The target is the DUF7662 domain-containing protein from bacteria, or possibly one domain of it: MSKYDPLREWLANAPVHSGEETLSFSQIEILLGFSLPASATHHRAWWANPSSDGYHPYAQSWLVAGWQVDTVDQSQQWVRFRRRKKTQ

The starting binder is a nanobody: QVQLQESGGGLVQAGGSLRLSCAASGSSITRLLTGWYRQAPGKEREFVAGILGSRLIEYADSVKGRFTISRDNAKNTVYLQMNSLKPEDTAVYYCAVLELSDVKDGGFRPEDFDYWGQGTQVTVSS

Numbering is sequential along each chain, with no antibody scheme applied. The site is largely helical, with a hydrophobic patch of target W10, L23, I30 and L31 bordered by polar E9, N13, E21 and Q27. The binder's CDR1 loop lies near target W10 and N13, CDR2 covers target I30 and L31, and CDR3 rests on the patch while its backbone hydrogen-bonds to target Q27.

All structures and outcomes here reflect a computer model's view of the interface, and none was measured in a lab. Each round alters the working design, the best one so far, and is compared with it.

What happens with V103→T in CDR3? Computed binding goes down sharply, and the change is dropped. Binder V103 hydrogen-bonds to target Q27 through its backbone, which threonine could also do, yet the variant cannot be placed reliably on the target. The added hydroxyl may disturb the loop, but there are no dependable new contacts to confirm that.

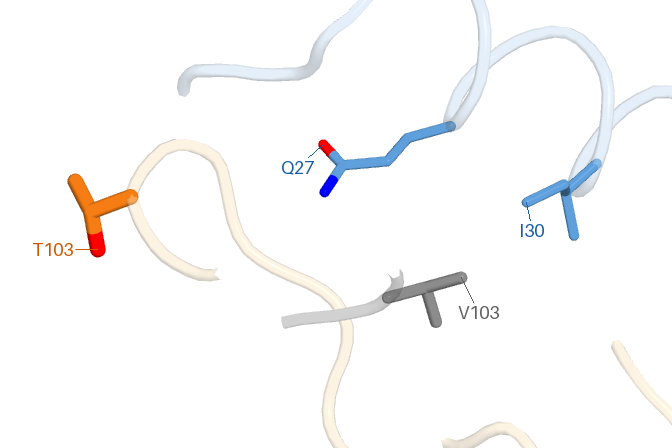
V103→T, laid onto the earlier pose near target Q27 and I30, with the old side chain gray, the new one orange and target residues blue. Only one of the repeated predictions is pictured each time, with dashes for its possible hydrogen bonds; the text goes by what most predictions agree on, which may be fewer bonds.

How does R31→V in CDR1 fare? It is predicted to destabilize the complex greatly, so arginine stays. Binder R31 lies against target W10, N13 and A14, hydrogen-bonds to the W10 backbone and forms a salt bridge with target E21. Valine has neither the reach nor the charge for this, which probably explains why no trustworthy binding arrangement emerges.

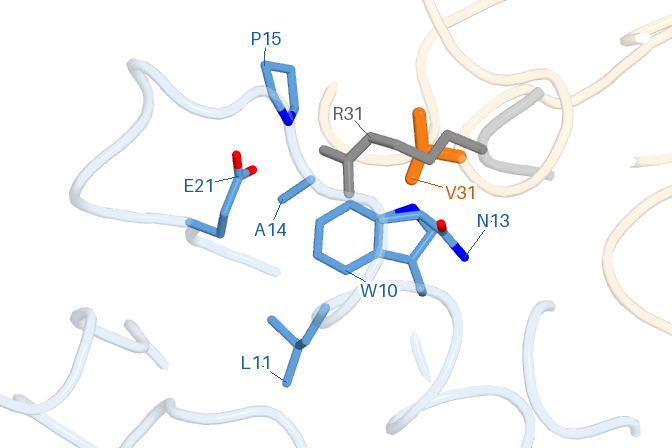
R31→V beside target W10, N13, A14 and E21.

What about R31→N/L100→V, in CDR1 and CDR3? The pair is far inferior by the score and is discarded. Asparagine cannot supply arginine's salt bridge, and valine shortens a binder side chain that touches target W10, L23, Q27 and L31. The variant's placement is uncertain, and the damage cannot be divided between the two changes.

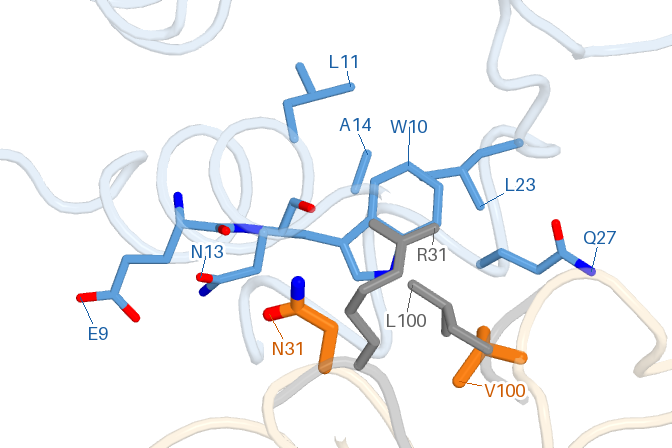
R31→N/L100→V, laid onto the earlier pose, with target W10, N13, L23 and Q27.

What does V103→A do in CDR3? Computed binding stays about level, and valine is retained. Alanine preserves the backbone hydrogen bond to target Q27, while binder L100 gains contact with target I30 and binder D105 a hydrogen bond to target S26. The full valine side chain therefore seems dispensable, and threonine's problem may have been its polarity.

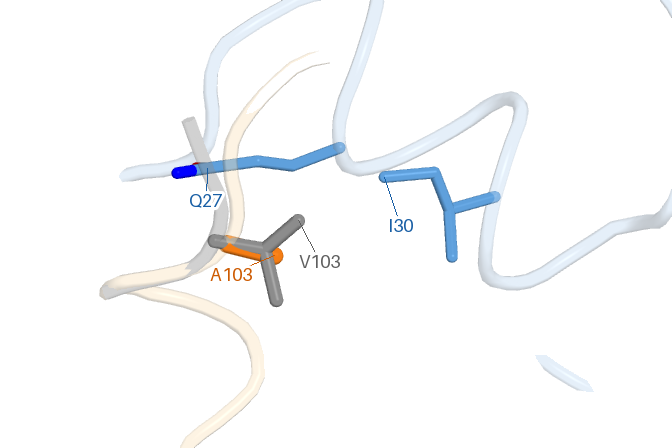
V103→A near target Q27 and I30.

Where does T30→V/S101→T, in CDR1 and CDR3, lead? It is predicted to stabilize the complex and becomes the working design. Binder position 30 trades a hydrogen bond to target N13 for packing against target E9 and N13. Binder T101 keeps the backbone bond to target Q27 and now also meets target W10. Each change supplies a methyl group that plausibly improves the fit, though neither can be credited alone.

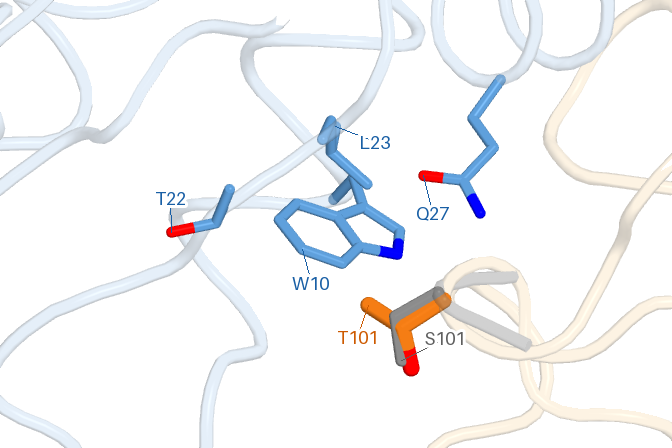
S101→T with target W10, T22, L23 and Q27.

How does the design respond to R31→S/G106→P, in CDR1 and CDR3? Computed binding falls steeply, and both changes are left behind. Serine is too short to replace arginine's contacts, while proline restricts the backbone where binder G106 only grazed target I30. No convincing pose is found. Given the earlier rounds, losing arginine may be enough to explain this.

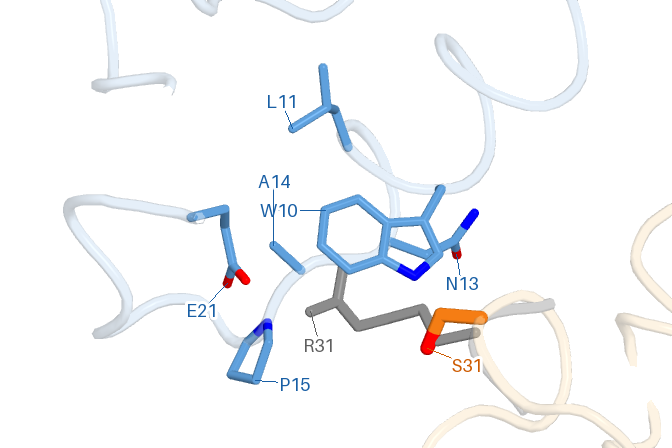
R31→S, laid onto the earlier pose, among target W10, N13, A14 and E21.

What comes of F113→M in CDR3? The variant is superior by the score, and M113 is carried forward. Neither residue makes lasting contact with the target, and binder R55 loses its packing against target P6, so the contacts do not explain the gain. The more flexible methionine might help CDR3 settle against the rest of the nanobody.

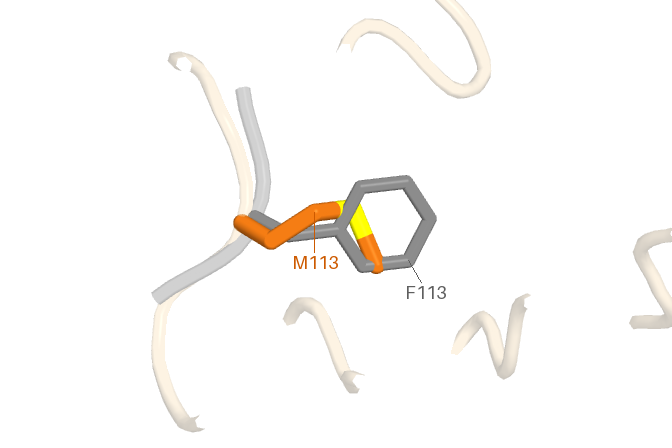
F113→M, with no target residue near enough to be drawn.

What is the effect of L52→W in CDR2? It is predicted to destabilize the complex, so leucine remains. Both side chains rest against target I30 and L31. The large, flat indole finds no new partner and may fit these branched aliphatic residues less neatly than leucine does.

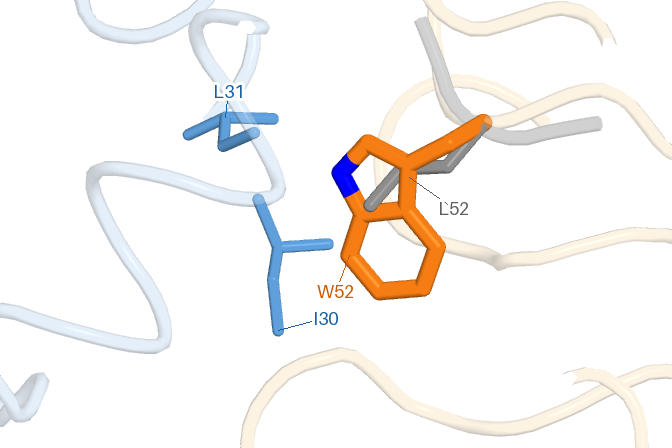
L52→W against target I30 and L31.

And G106→E in CDR3? It is about even by the score and is not adopted. Glycine has no persistent target contact at this stage, whereas glutamate leans on target I30, and binder R55 again meets target P6. Any benefit from the extra packing may be offset by bringing a charge close to a hydrophobic side chain.

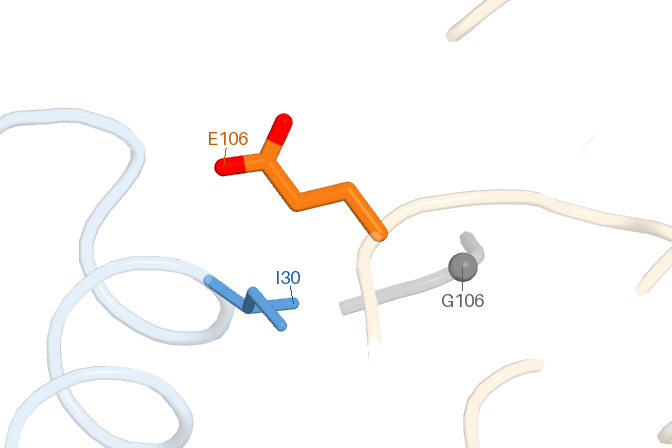
G106→E near target I30, with the old binder laid onto the new pose.

What follows from L52→Y/L56→Y, both in CDR2? Computed binding goes far down, and the working design stands. Both tyrosines touch target I30, but binder position 52 loses target L31. Binder S54 gains hydrogen bonds to the backbone of target I30, L31 and L32, while binder L100 loses its packing with target L23 and Q27 and its backbone bond to Q27. This suggests a shift that draws CDR2 in at the expense of CDR3.

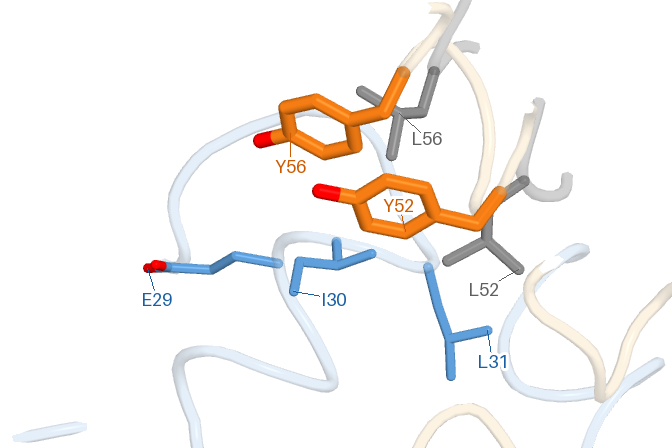
L52→Y/L56→Y with target E29, I30 and L31.

How does R31→L in CDR1 turn out? It is far inferior by the score and is rejected. Leucine still lies against target W10, N13 and A14, but the salt bridge to target E21 and the bond to the W10 backbone vanish, and binder S28 loses contact with target N13. Since the residue keeps its packing partners, arginine's charged, hydrogen-bonding tip appears to be what matters.

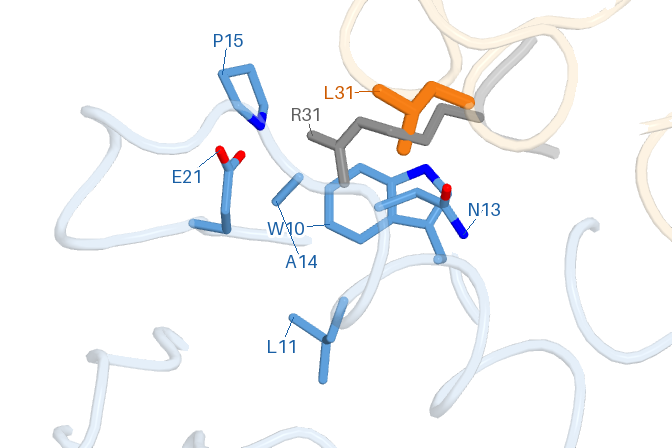
R31→L beside target W10, N13, A14 and E21.

What does L52→Y/G106→E, in CDR2 and CDR3, bring? The pair is predicted to destabilize the complex severely and is set aside. Binder Y52 again touches target I30 without target L31, and binder E106 finds no regular partner. Because G106→E alone was neutral, tyrosine is the likelier cause, perhaps because its rigid ring and hydroxyl suit this aliphatic surface poorly.

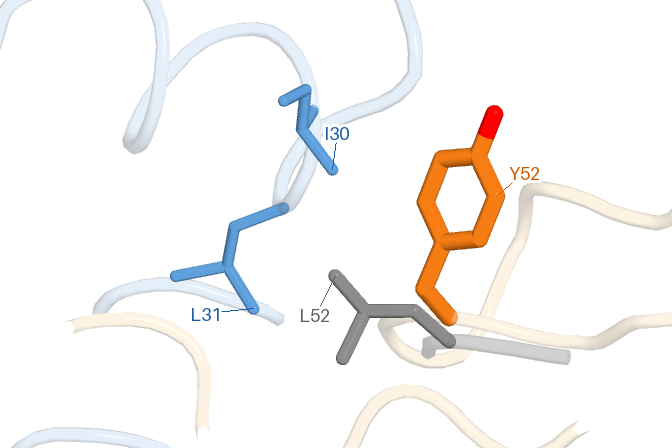
L52→Y next to target I30 and L31.

What about L56→Y alone in CDR2? Computed binding is essentially unchanged, and leucine is kept. Binder L56 only brushes target I30, and tyrosine makes fuller contact with it to no clear benefit. This position seems to have room for a ring, which again points to L52→Y as the trouble in the double tyrosine variant.

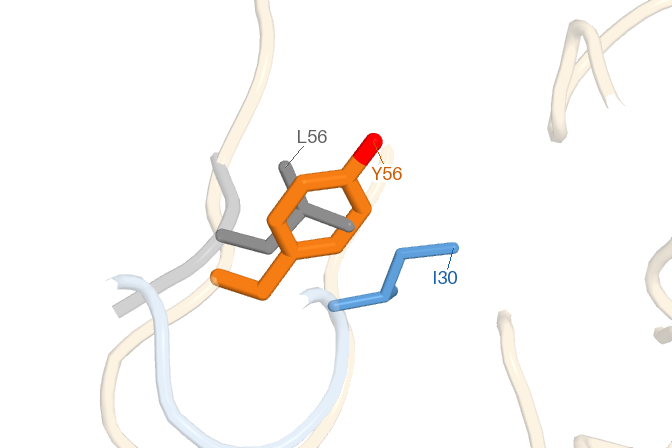
L56→Y next to target I30.

How does S28→G/L56→T, in CDR1 and CDR2, compare? It is inferior by the score, by a wide margin, and neither change is kept. Glycine gives up binder S28's contact with target N13, while threonine replaces a light touch on target I30 with a hydrogen bond to the target L31 backbone. A looser CDR1 or a more polar CDR2 could be responsible, and this round cannot separate them.

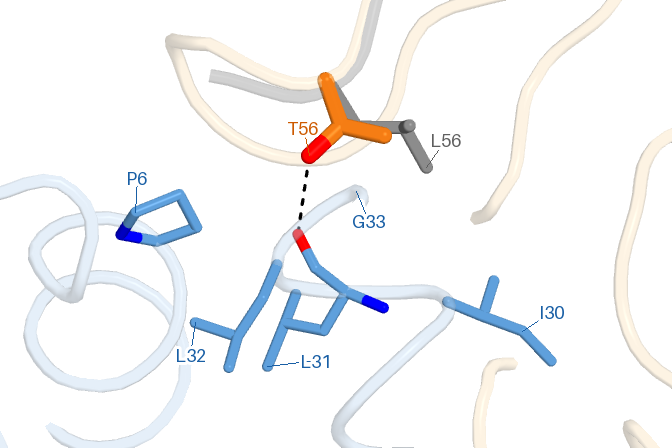
L56→T near target I30, L31 and L32, with the old binder laid onto the new pose.

What happens with T101→G/D102→S in CDR3? Computed binding drops heavily, so the pair is discarded. Binder G101 retains the backbone bond to target Q27 but loses target W10, while binder position 102 only skims Q27 before and after. Lost packing and a floppier loop are plausible causes, although removing the aspartate may also count.

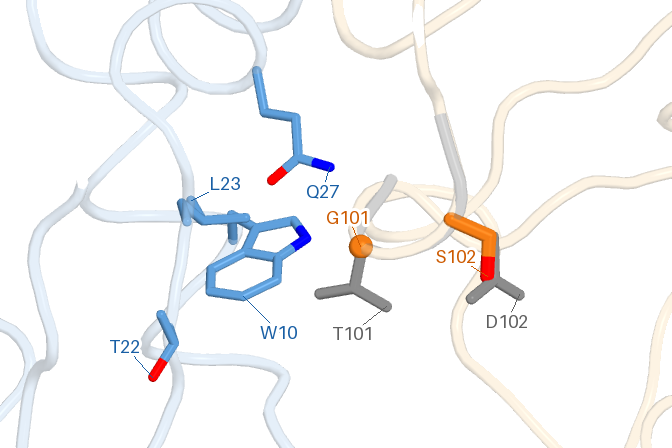
T101→G/D102→S with target W10, T22, L23 and Q27.

What does V30→I do in CDR1? It is predicted to leave the complex about as stable as before, and valine stays. Binder V30 touches target E9 and N13, whereas isoleucine touches only E9. The extra carbon apparently has little to gain at this polar edge of the site.

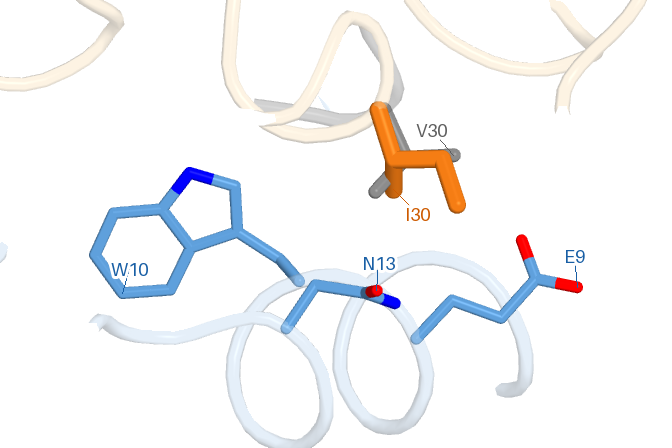
Binder V30→I with target E9, W10 and N13.

The best design overall carries T30→V/S101→T/F113→M, has a confidently predicted interface and is far superior to the start by the score: QVQLQESGGGLVQAGGSLRLSCAASGSSIVRLLTGWYRQAPGKEREFVAGILGSRLIEYADSVKGRFTISRDNAKNTVYLQMNSLKPEDTAVYYCAVLELTDVKDGGFRPEDMDYWGQGTQVTVSS

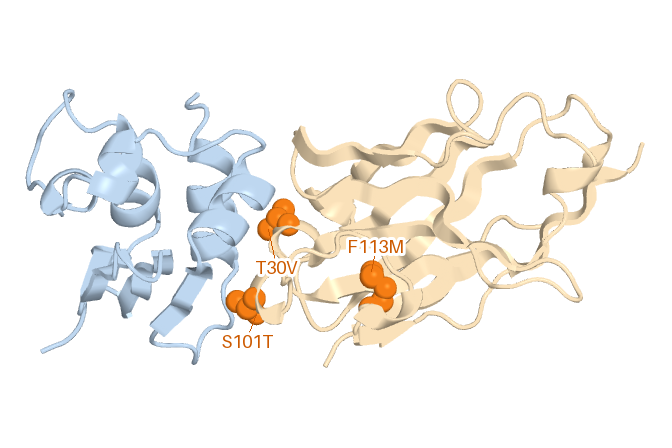
The whole final complex, with the target pale blue, the binder pale orange and the side chains that differ from the start as orange spheres.

What, then, does this target want from a binder? The predictions most consistently favor arginine at binder position 31, where it packs against target W10, N13 and A14 and makes polar contacts with target E21 and the W10 backbone. In CDR3, they favor a backbone that hydrogen-bonds to target Q27 at binder positions 100, 101 and 103. Binder L100 spans the hydrophobic patch, although its contribution is never tested alone. In CDR2, leucine at binder position 52 suits target I30 and L31 better than either aromatic residue tried.

Around this core, the predictions favor the small branched pair of binder V30 and T101, along with M113, whose benefit has no direct contact to explain it. Binder A103, Y56, E106 and I30 are each tolerated without a clear gain. The changes to avoid are replacing R31, putting a large ring at binder position 52 and putting threonine at 103. Glycine at binder position 28 or 101 is also suspect, though each is seen only alongside another change. Added contacts do not by themselves raise computed binding, so a new one is worth judging by what it costs the rest of the interface.